The starting design is a 93-residue helical minibinder that rests its first two helices against its target, a ketosteroid isomerase-like protein from Alphaproteobacteria.

Target sequence: MTGKELAEAVFGRVDAMKPEAFAELLTEDGSFTFGNFPAAVGREAAAQAVSDFFAGIDGISHDIQDVWESGDTVIVKLGVTYDRKDGQSITLPCANIWTCRDGKIADYRIYMDVNPVFA

Starting design: QRRRRERRRRERRAQRQLRELFRALHQLSRQIETGQPSQVGSPSFEFNMIASQFKFVKKHIEDKKKIRKFKKELKKVGKMLMKKERKNKKEKQ

Helix 1 follows a target loop, with Arg13 and Gln17 against target Val41, and Glu20, Leu21 and Ala24 around target Pro38. On helix 2, Glu46, Met49 and Ile50 surround target Phe37, while Phe45 reaches target Asp52, Phe53, Gly56 and Phe118. Farther along, the binder's Ser52, Gln53 and Phe56 meet a helical stretch of the target. All structures and binding outcomes here are computed, and none has been measured.

What happens with glutamate 20 to tyrosine, isoleucine 50 to tyrosine and phenylalanine 56 to tyrosine? The variant ranks far lower than the start, which remains the working design. The original residues meet target Pro38, Phe37 and the Glu44, Ala45 and Gln48 patch, respectively. With the tyrosines, no reliable pose emerges, so crowding is only a possible explanation.

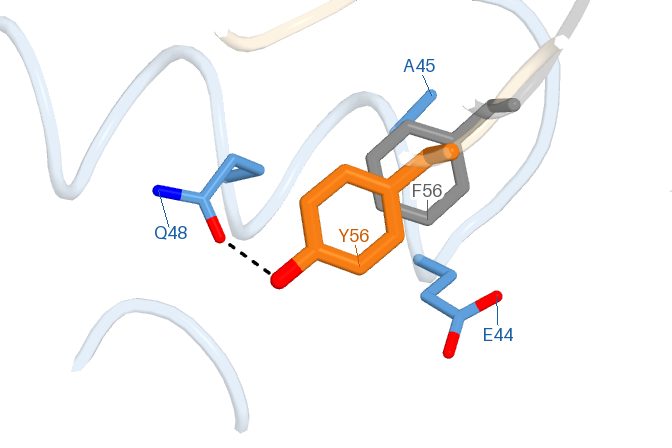
Phenylalanine 56 to tyrosine, with the old side chain gray, the new one orange, and target Glu44, Ala45 and Gln48 blue. Throughout, dashed lines are the polar contacts of just the one model drawn; the text goes by what most predictions agree on, which may be fewer bonds.

How about glutamine 1 to serine, glycine 41 to lysine and glutamine 53 to isoleucine? These are predicted to be very damaging, leaving the binder's placement uncertain. Originally, Gln1 has no lasting contact and Gly41, on helix 2, grazes target Phe118. Gln53 lies against target Ala40 and hydrogen-bonds to the backbone of target Ala45, a bond isoleucine's side chain cannot make.

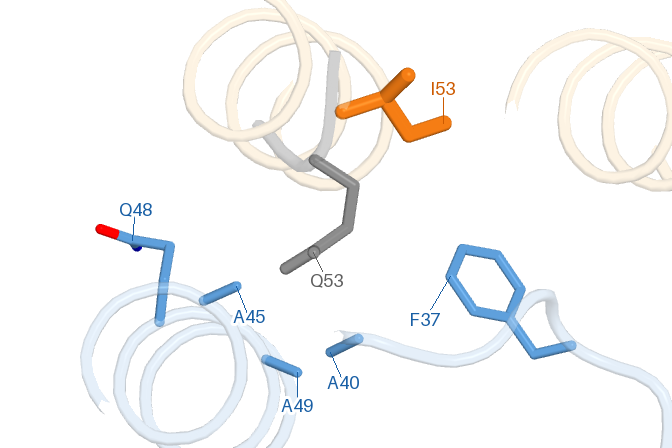
Glutamine 53 to isoleucine, overlaid on the earlier pose beside target Ala40 and Ala45.

And if glutamine 53 to isoleucine comes with serine 42 to tyrosine? This pair comes out far behind in the prediction, without a settled pose. Ser42, on helix 2, has no steady contact to lose. Suspicion falls on the repeated removal of Gln53, though neither substitution is isolated.

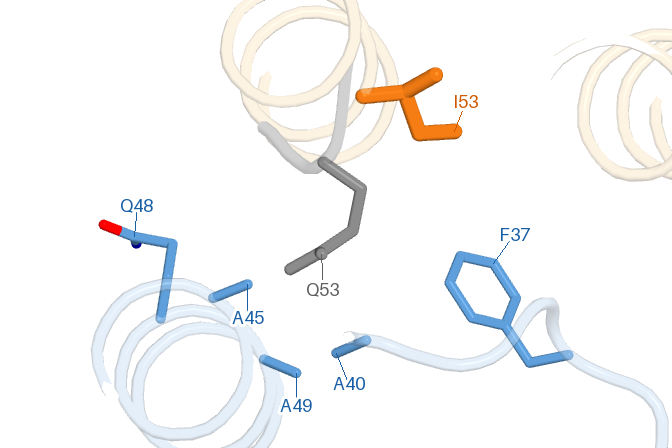
Glutamine 53 to isoleucine, placed on the earlier pose near target Ala40, Ala45 and Gln48.

Where do glycine 41 to lysine and glutamate 46 to serine leave the design? It ranks far lower and cannot be placed reliably. Serine shortens a side chain that lies against target Phe37, and lysine adds length and charge near target Phe118. Either could be responsible on this evidence.

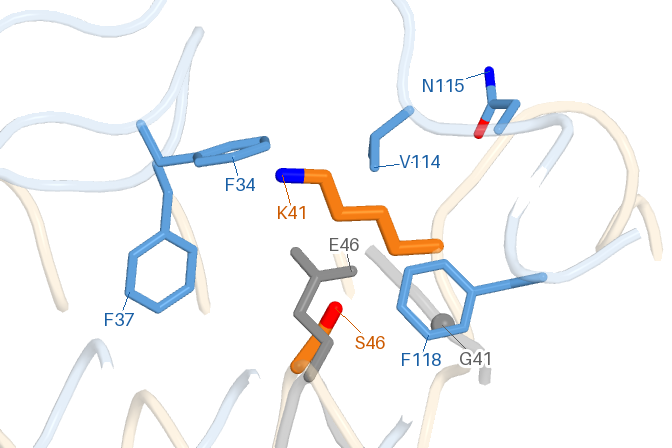
Glycine 41 to lysine and glutamate 46 to serine, overlaid on the earlier pose near target Phe37 and Phe118.

What do glutamate 20 to glutamine and serine 38 to glutamate do? They put the variant far behind in the prediction. Gln20 only brushes target Pro38 and Ala39, and position 38 on helix 2 loses its faint touch on target Asn115. Binder Met49 gains target Ala49, but Ile50 leaves target Phe37, suggesting a looser fit around the loop.

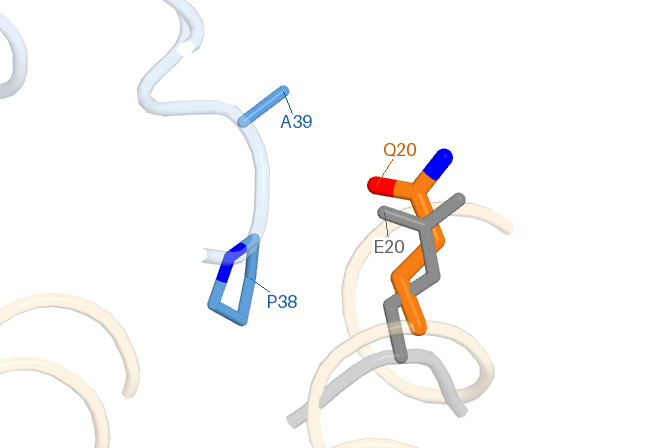
Glutamate 20 to glutamine beside target Pro38 and Ala39.

How does helix 2 take glutamate 46 to isoleucine, phenylalanine 56 to tryptophan and lysine 59 to serine? The set is predicted to be severely damaging. Beforehand, Glu46 meets target Phe37 and Lys59 skims target Glu44. Tryptophan may be too large for Phe56's place on the target helix, but there is no dependable pose to confirm it.

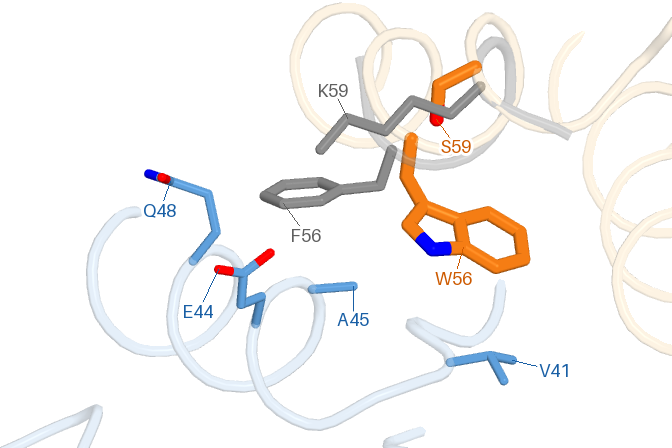
Phenylalanine 56 to tryptophan and lysine 59 to serine, set on the earlier pose by target Glu44, Ala45 and Gln48.

What follows from glutamine 17 to leucine, glycine 41 to proline and methionine 49 to alanine? The variant ranks far lower, its position unresolved. Leucine removes a polar group beside target Val41, proline can distort a helix, and alanine lacks methionine's reach toward target Phe37 and Asp52. Any of these might contribute.

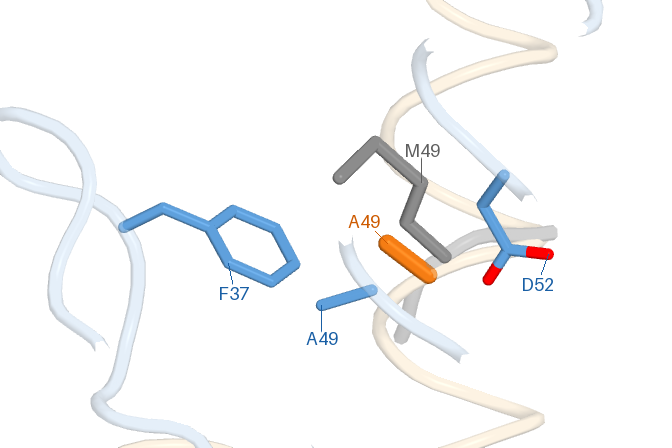
Methionine 49 to alanine, overlaid on the earlier pose near target Phe37, Ala49 and Asp52.

What about alanine 24 to valine with glutamate 46 to alanine? The pair is predicted to be tolerated, ranking about level, and is not carried forward. Val24 keeps the contact with target Pro38. Ala46 only grazes target Phe37, which binder Val40 now meets, and Phe45 loses target Gly56. The charge at position 46 appears dispensable.

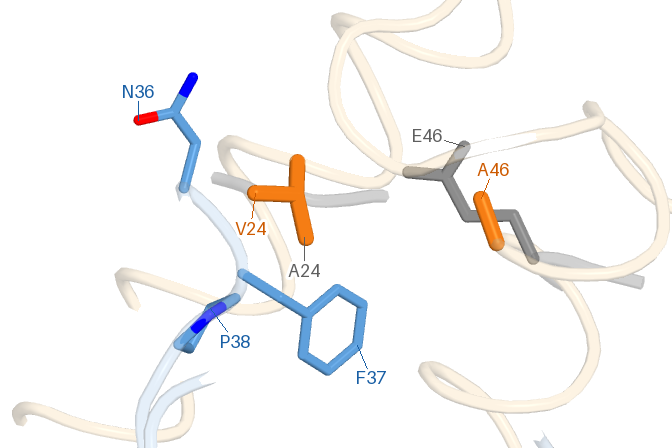
Alanine 24 to valine and glutamate 46 to alanine beside target Phe37 and Pro38.

How do phenylalanine 45 to glutamate, isoleucine 50 to leucine and phenylalanine 56 to arginine fare? They come out far behind in the prediction, with no trustworthy pose. Leucine reshapes a contact with target Phe37, while charges replace both aromatic rings. Glutamate seems especially ill suited to the nonpolar faces of target Phe53 and Phe118.

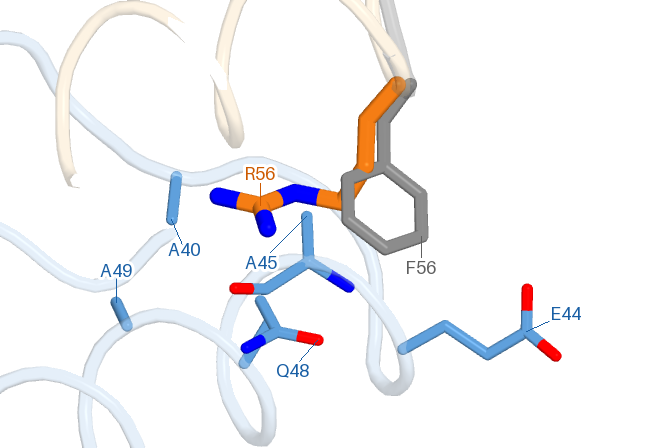
Phenylalanine 56 to arginine, placed on the earlier pose by target Glu44, Ala45 and Gln48.

What comes of alanine 24 to isoleucine, glycine 41 to serine and methionine 49 to tyrosine? This variant ranks lower. Ile24 keeps target Pro38, Ser41 hydrogen-bonds through its backbone to target Asn115, and Tyr49 lies against target Phe37 and Phe53 while bonding to the Pro38 backbone. However, binder Glu20, Phe45 and Ile50 lose target Pro38, Gly56 and Phe37, respectively. The new hydrogen bonds may not repay the rearranged packing.

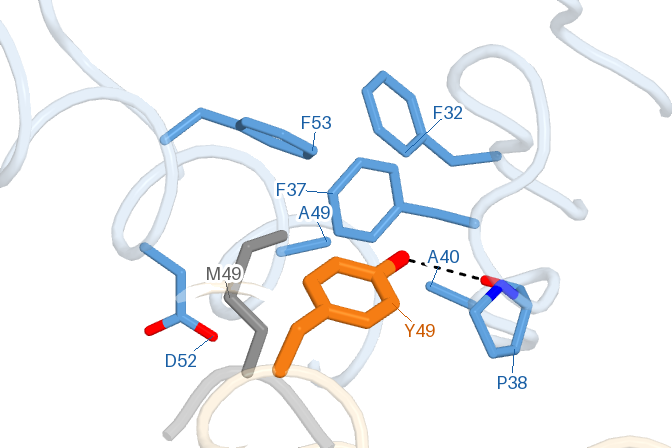
Methionine 49 to tyrosine among target Phe37, Pro38, Ala49 and Phe53.

Where do arginine 13 to leucine, methionine 49 to arginine and isoleucine 50 to valine land? They fall behind in the prediction. Leu13 still meets target Val41, Arg49 target Phe37 and Asp52, and Val50 target Phe37. These unchanged contacts do not explain the drop.

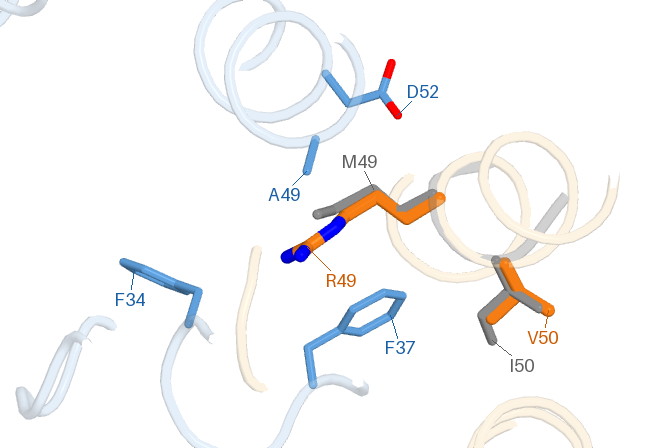
Methionine 49 to arginine and isoleucine 50 to valine near target Phe37 and Asp52.

What happens with serine 42 to tyrosine, proline 43 to alanine and methionine 82 to arginine? The variant ranks higher and becomes the working design. Where serine has no steady partner, Tyr42 spreads across target Val114, Asn115 and Phe118, a largely nonpolar patch suited to a ring. Binder Phe45 trades target Gly56 for Phe34, and Met49 gains target Ala49. Positions 43, on helix 2, and 82, on helix 3, remain without steady contact, so tyrosine is the likeliest contributor, though it is not tested alone.

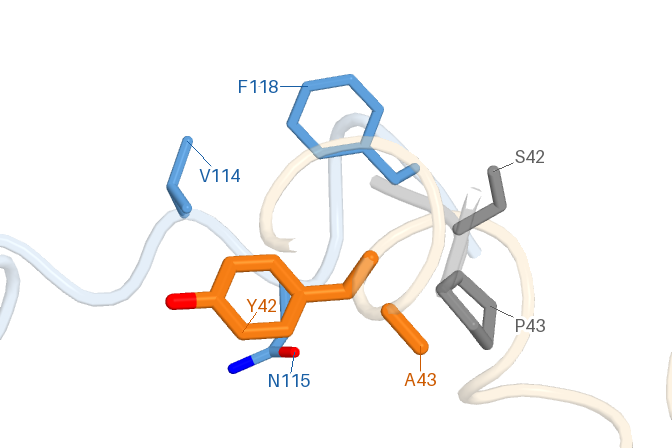
Serine 42 to tyrosine and proline 43 to alanine near target Val114, Asn115 and Phe118.

How about glutamine 17 to leucine, leucine 21 to valine and tyrosine 42 to phenylalanine? Together they are predicted to be very damaging, and the pose becomes uncertain. They alter helix 1 where it meets target Val41 and Pro38 and remove the hydroxyl from the ring beside target Asn115, so that hydroxyl's own importance stays unknown.

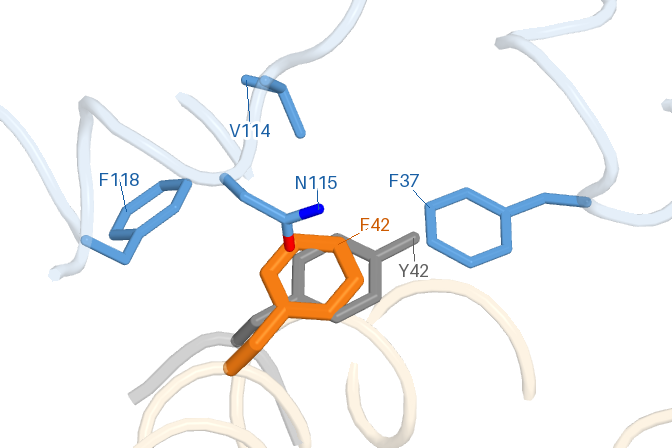
Tyrosine 42 to phenylalanine near target Phe37, Val114, Asn115 and Phe118.

What do leucine 21 to arginine and lysine 59 to alanine bring? The variant ranks lower. Arg21 keeps target Pro38 and adds a hydrogen bond to the Ala39 backbone, while position 59 has no steady contact either way. But binder Gln17 loses target Val41 and Gln53 shifts its packing from target Ala40 to Ala45, which may outweigh the added bond.

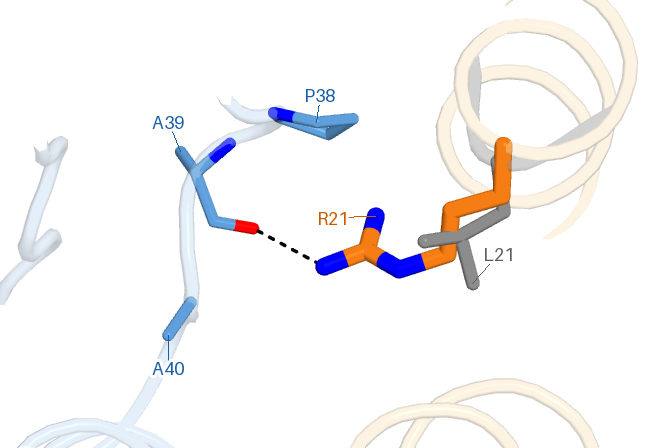
Leucine 21 to arginine beside target Pro38, Ala39 and Ala40.

How does helix 1 respond to glutamine 17 to leucine with leucine 21 to isoleucine? The variant comes out far behind in the prediction, with no clear placement. The original residues rest on target Val41 and Pro38. Every variant with Leu17 has lost its pose, which suggests that glutamine matters, although isoleucine's branching near the backbone could also spoil the fit.

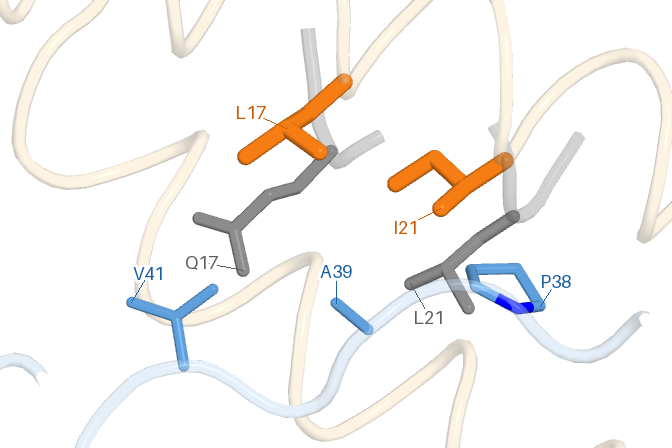
Glutamine 17 to leucine and leucine 21 to isoleucine by target Pro38, Ala39 and Val41.

And leucine 21 to aspartate with glycine 41 to asparagine? This pair ranks far lower, and no convincing complex is modelled. A short, charged aspartate is probably a poor replacement for leucine against the ring of target Pro38, and asparagine adds bulk near target Phe118.

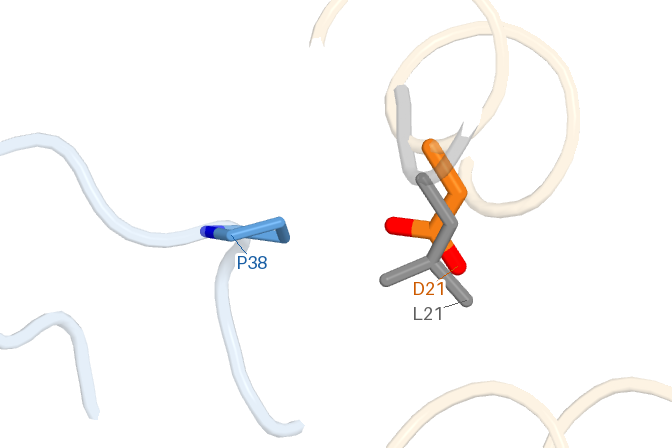
Leucine 21 to aspartate beside target Pro38.

Where do glutamate 46 to serine and asparagine 48 to lysine leave things? They are predicted to be advantageous, and both join the working design. Ser46 retains target Phe37. On helix 2, Lys48 settles against target Asp52, which asparagine only brushes; binder Phe45 also picks up Asp52, while Glu20 loses target Pro38. Removing a negative charge and adding a positive one near an aspartate plausibly helps, though their shares cannot be separated. Since Ser46 is accommodated here, Lys41 looks the likelier cause of their earlier joint drop.

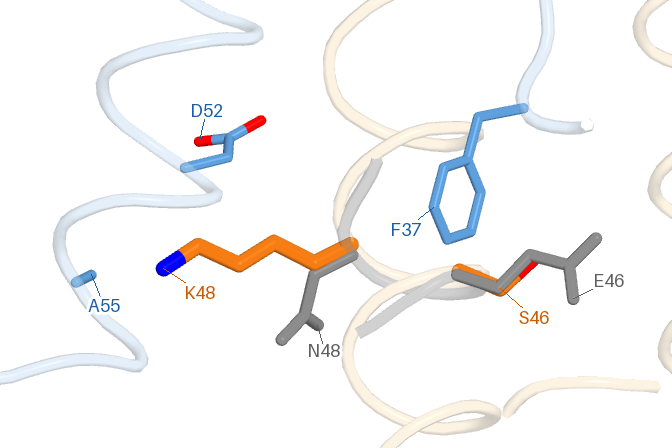
Glutamate 46 to serine and asparagine 48 to lysine near target Phe37, Asp52 and Ala55.

What follows from serine 38 to histidine, glycine 41 to lysine and glutamine 53 to isoleucine? The variant ranks far lower. His38 and Lys41 firm up faint contacts with target Ala119 and Phe118, and helix 1 gains contacts at target Pro38 and Ala39. Yet Ile53 moves to target Pro38, giving up Ala40 and the Ala45 hydrogen bond, and Lys48 leaves target Asp52. Those losses seem to outweigh the gains.

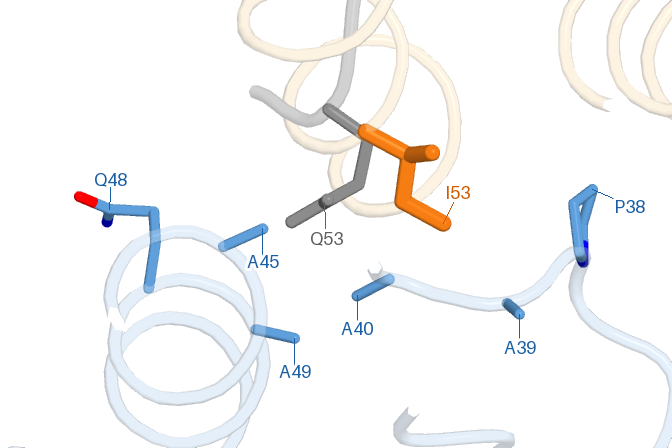
Glutamine 53 to isoleucine near target Pro38, Ala40 and Ala45.

How do serine 46 to arginine, lysine 48 to glutamate and isoleucine 50 to aspartate fare? They are predicted to be strongly damaging, and the binder finds no definite position. Arginine adds bulk beside target Phe37, and aspartate puts charge where Ile50 skims target Pro38. Glu48 may also repel target Asp52, the partner of the lysine it replaces.

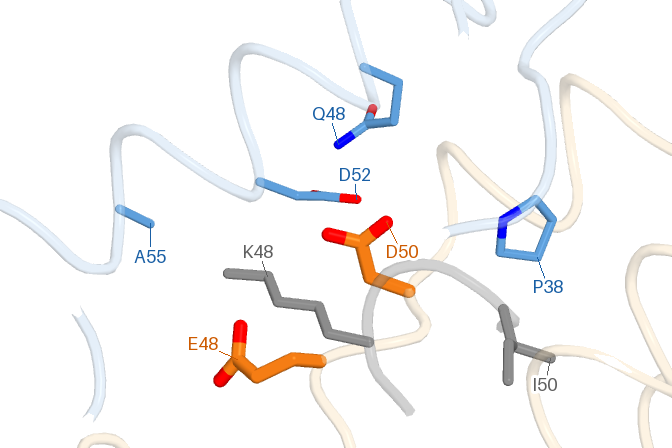
Lysine 48 to glutamate and isoleucine 50 to aspartate, overlaid on the earlier pose near target Pro38 and Asp52.

The best design overall carries serine 42 to tyrosine, proline 43 to alanine, glutamate 46 to serine, asparagine 48 to lysine and methionine 82 to arginine. It ranks higher than the start, and its interface is predicted with confidence.

Final design: QRRRRERRRRERRAQRQLRELFRALHQLSRQIETGQPSQVGYASFSFKMIASQFKFVKKHIEDKKKIRKFKKELKKVGKMLRKKERKNKKEKQ

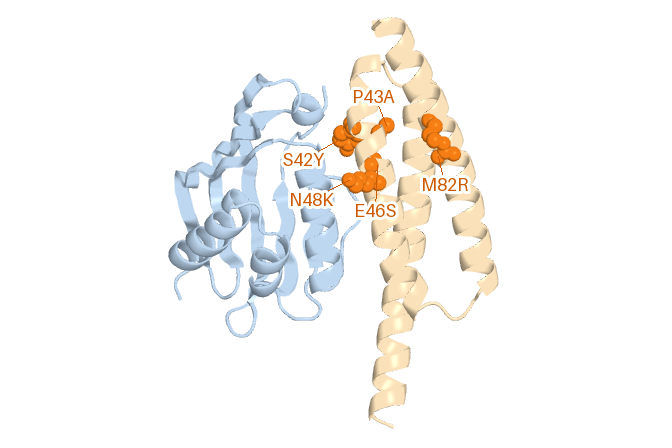
The final complex, with the target pale blue, the binder pale orange and the side chains that differ from the start as orange spheres.

What, then, does this target want? Because the substitutions come in groups, each preference is an inference. The predictions favor aromatic rings on binder helix 2: Tyr42 against target Phe37, Val114, Asn115 and Phe118, Phe45 against target Phe37, Asp52, Phe53 and Phe118, and Phe56 against target Glu44, Ala45 and Gln48. Beside target Phe37, they favor a small residue at binder position 46 and a flexible, nonpolar methionine at 49.

They also favor well-placed polar groups, with binder Lys48 and the hydrogen-bonding Ser52 at target Asp52, and Gln53 bonding to the backbone of target Ala45. On helix 1, they favor keeping Arg13 and Gln17 at target Val41, and nonpolar Leu21 and Ala24 at target Pro38.

The predictions go against binders with acidic residues at 21, 45, 48 or 50, leucine at 17, isoleucine at 53, or the tested replacements for Gly41, Met49 and Phe56. They favor added contacts when the existing packing and hydrogen bonds stay largely in place.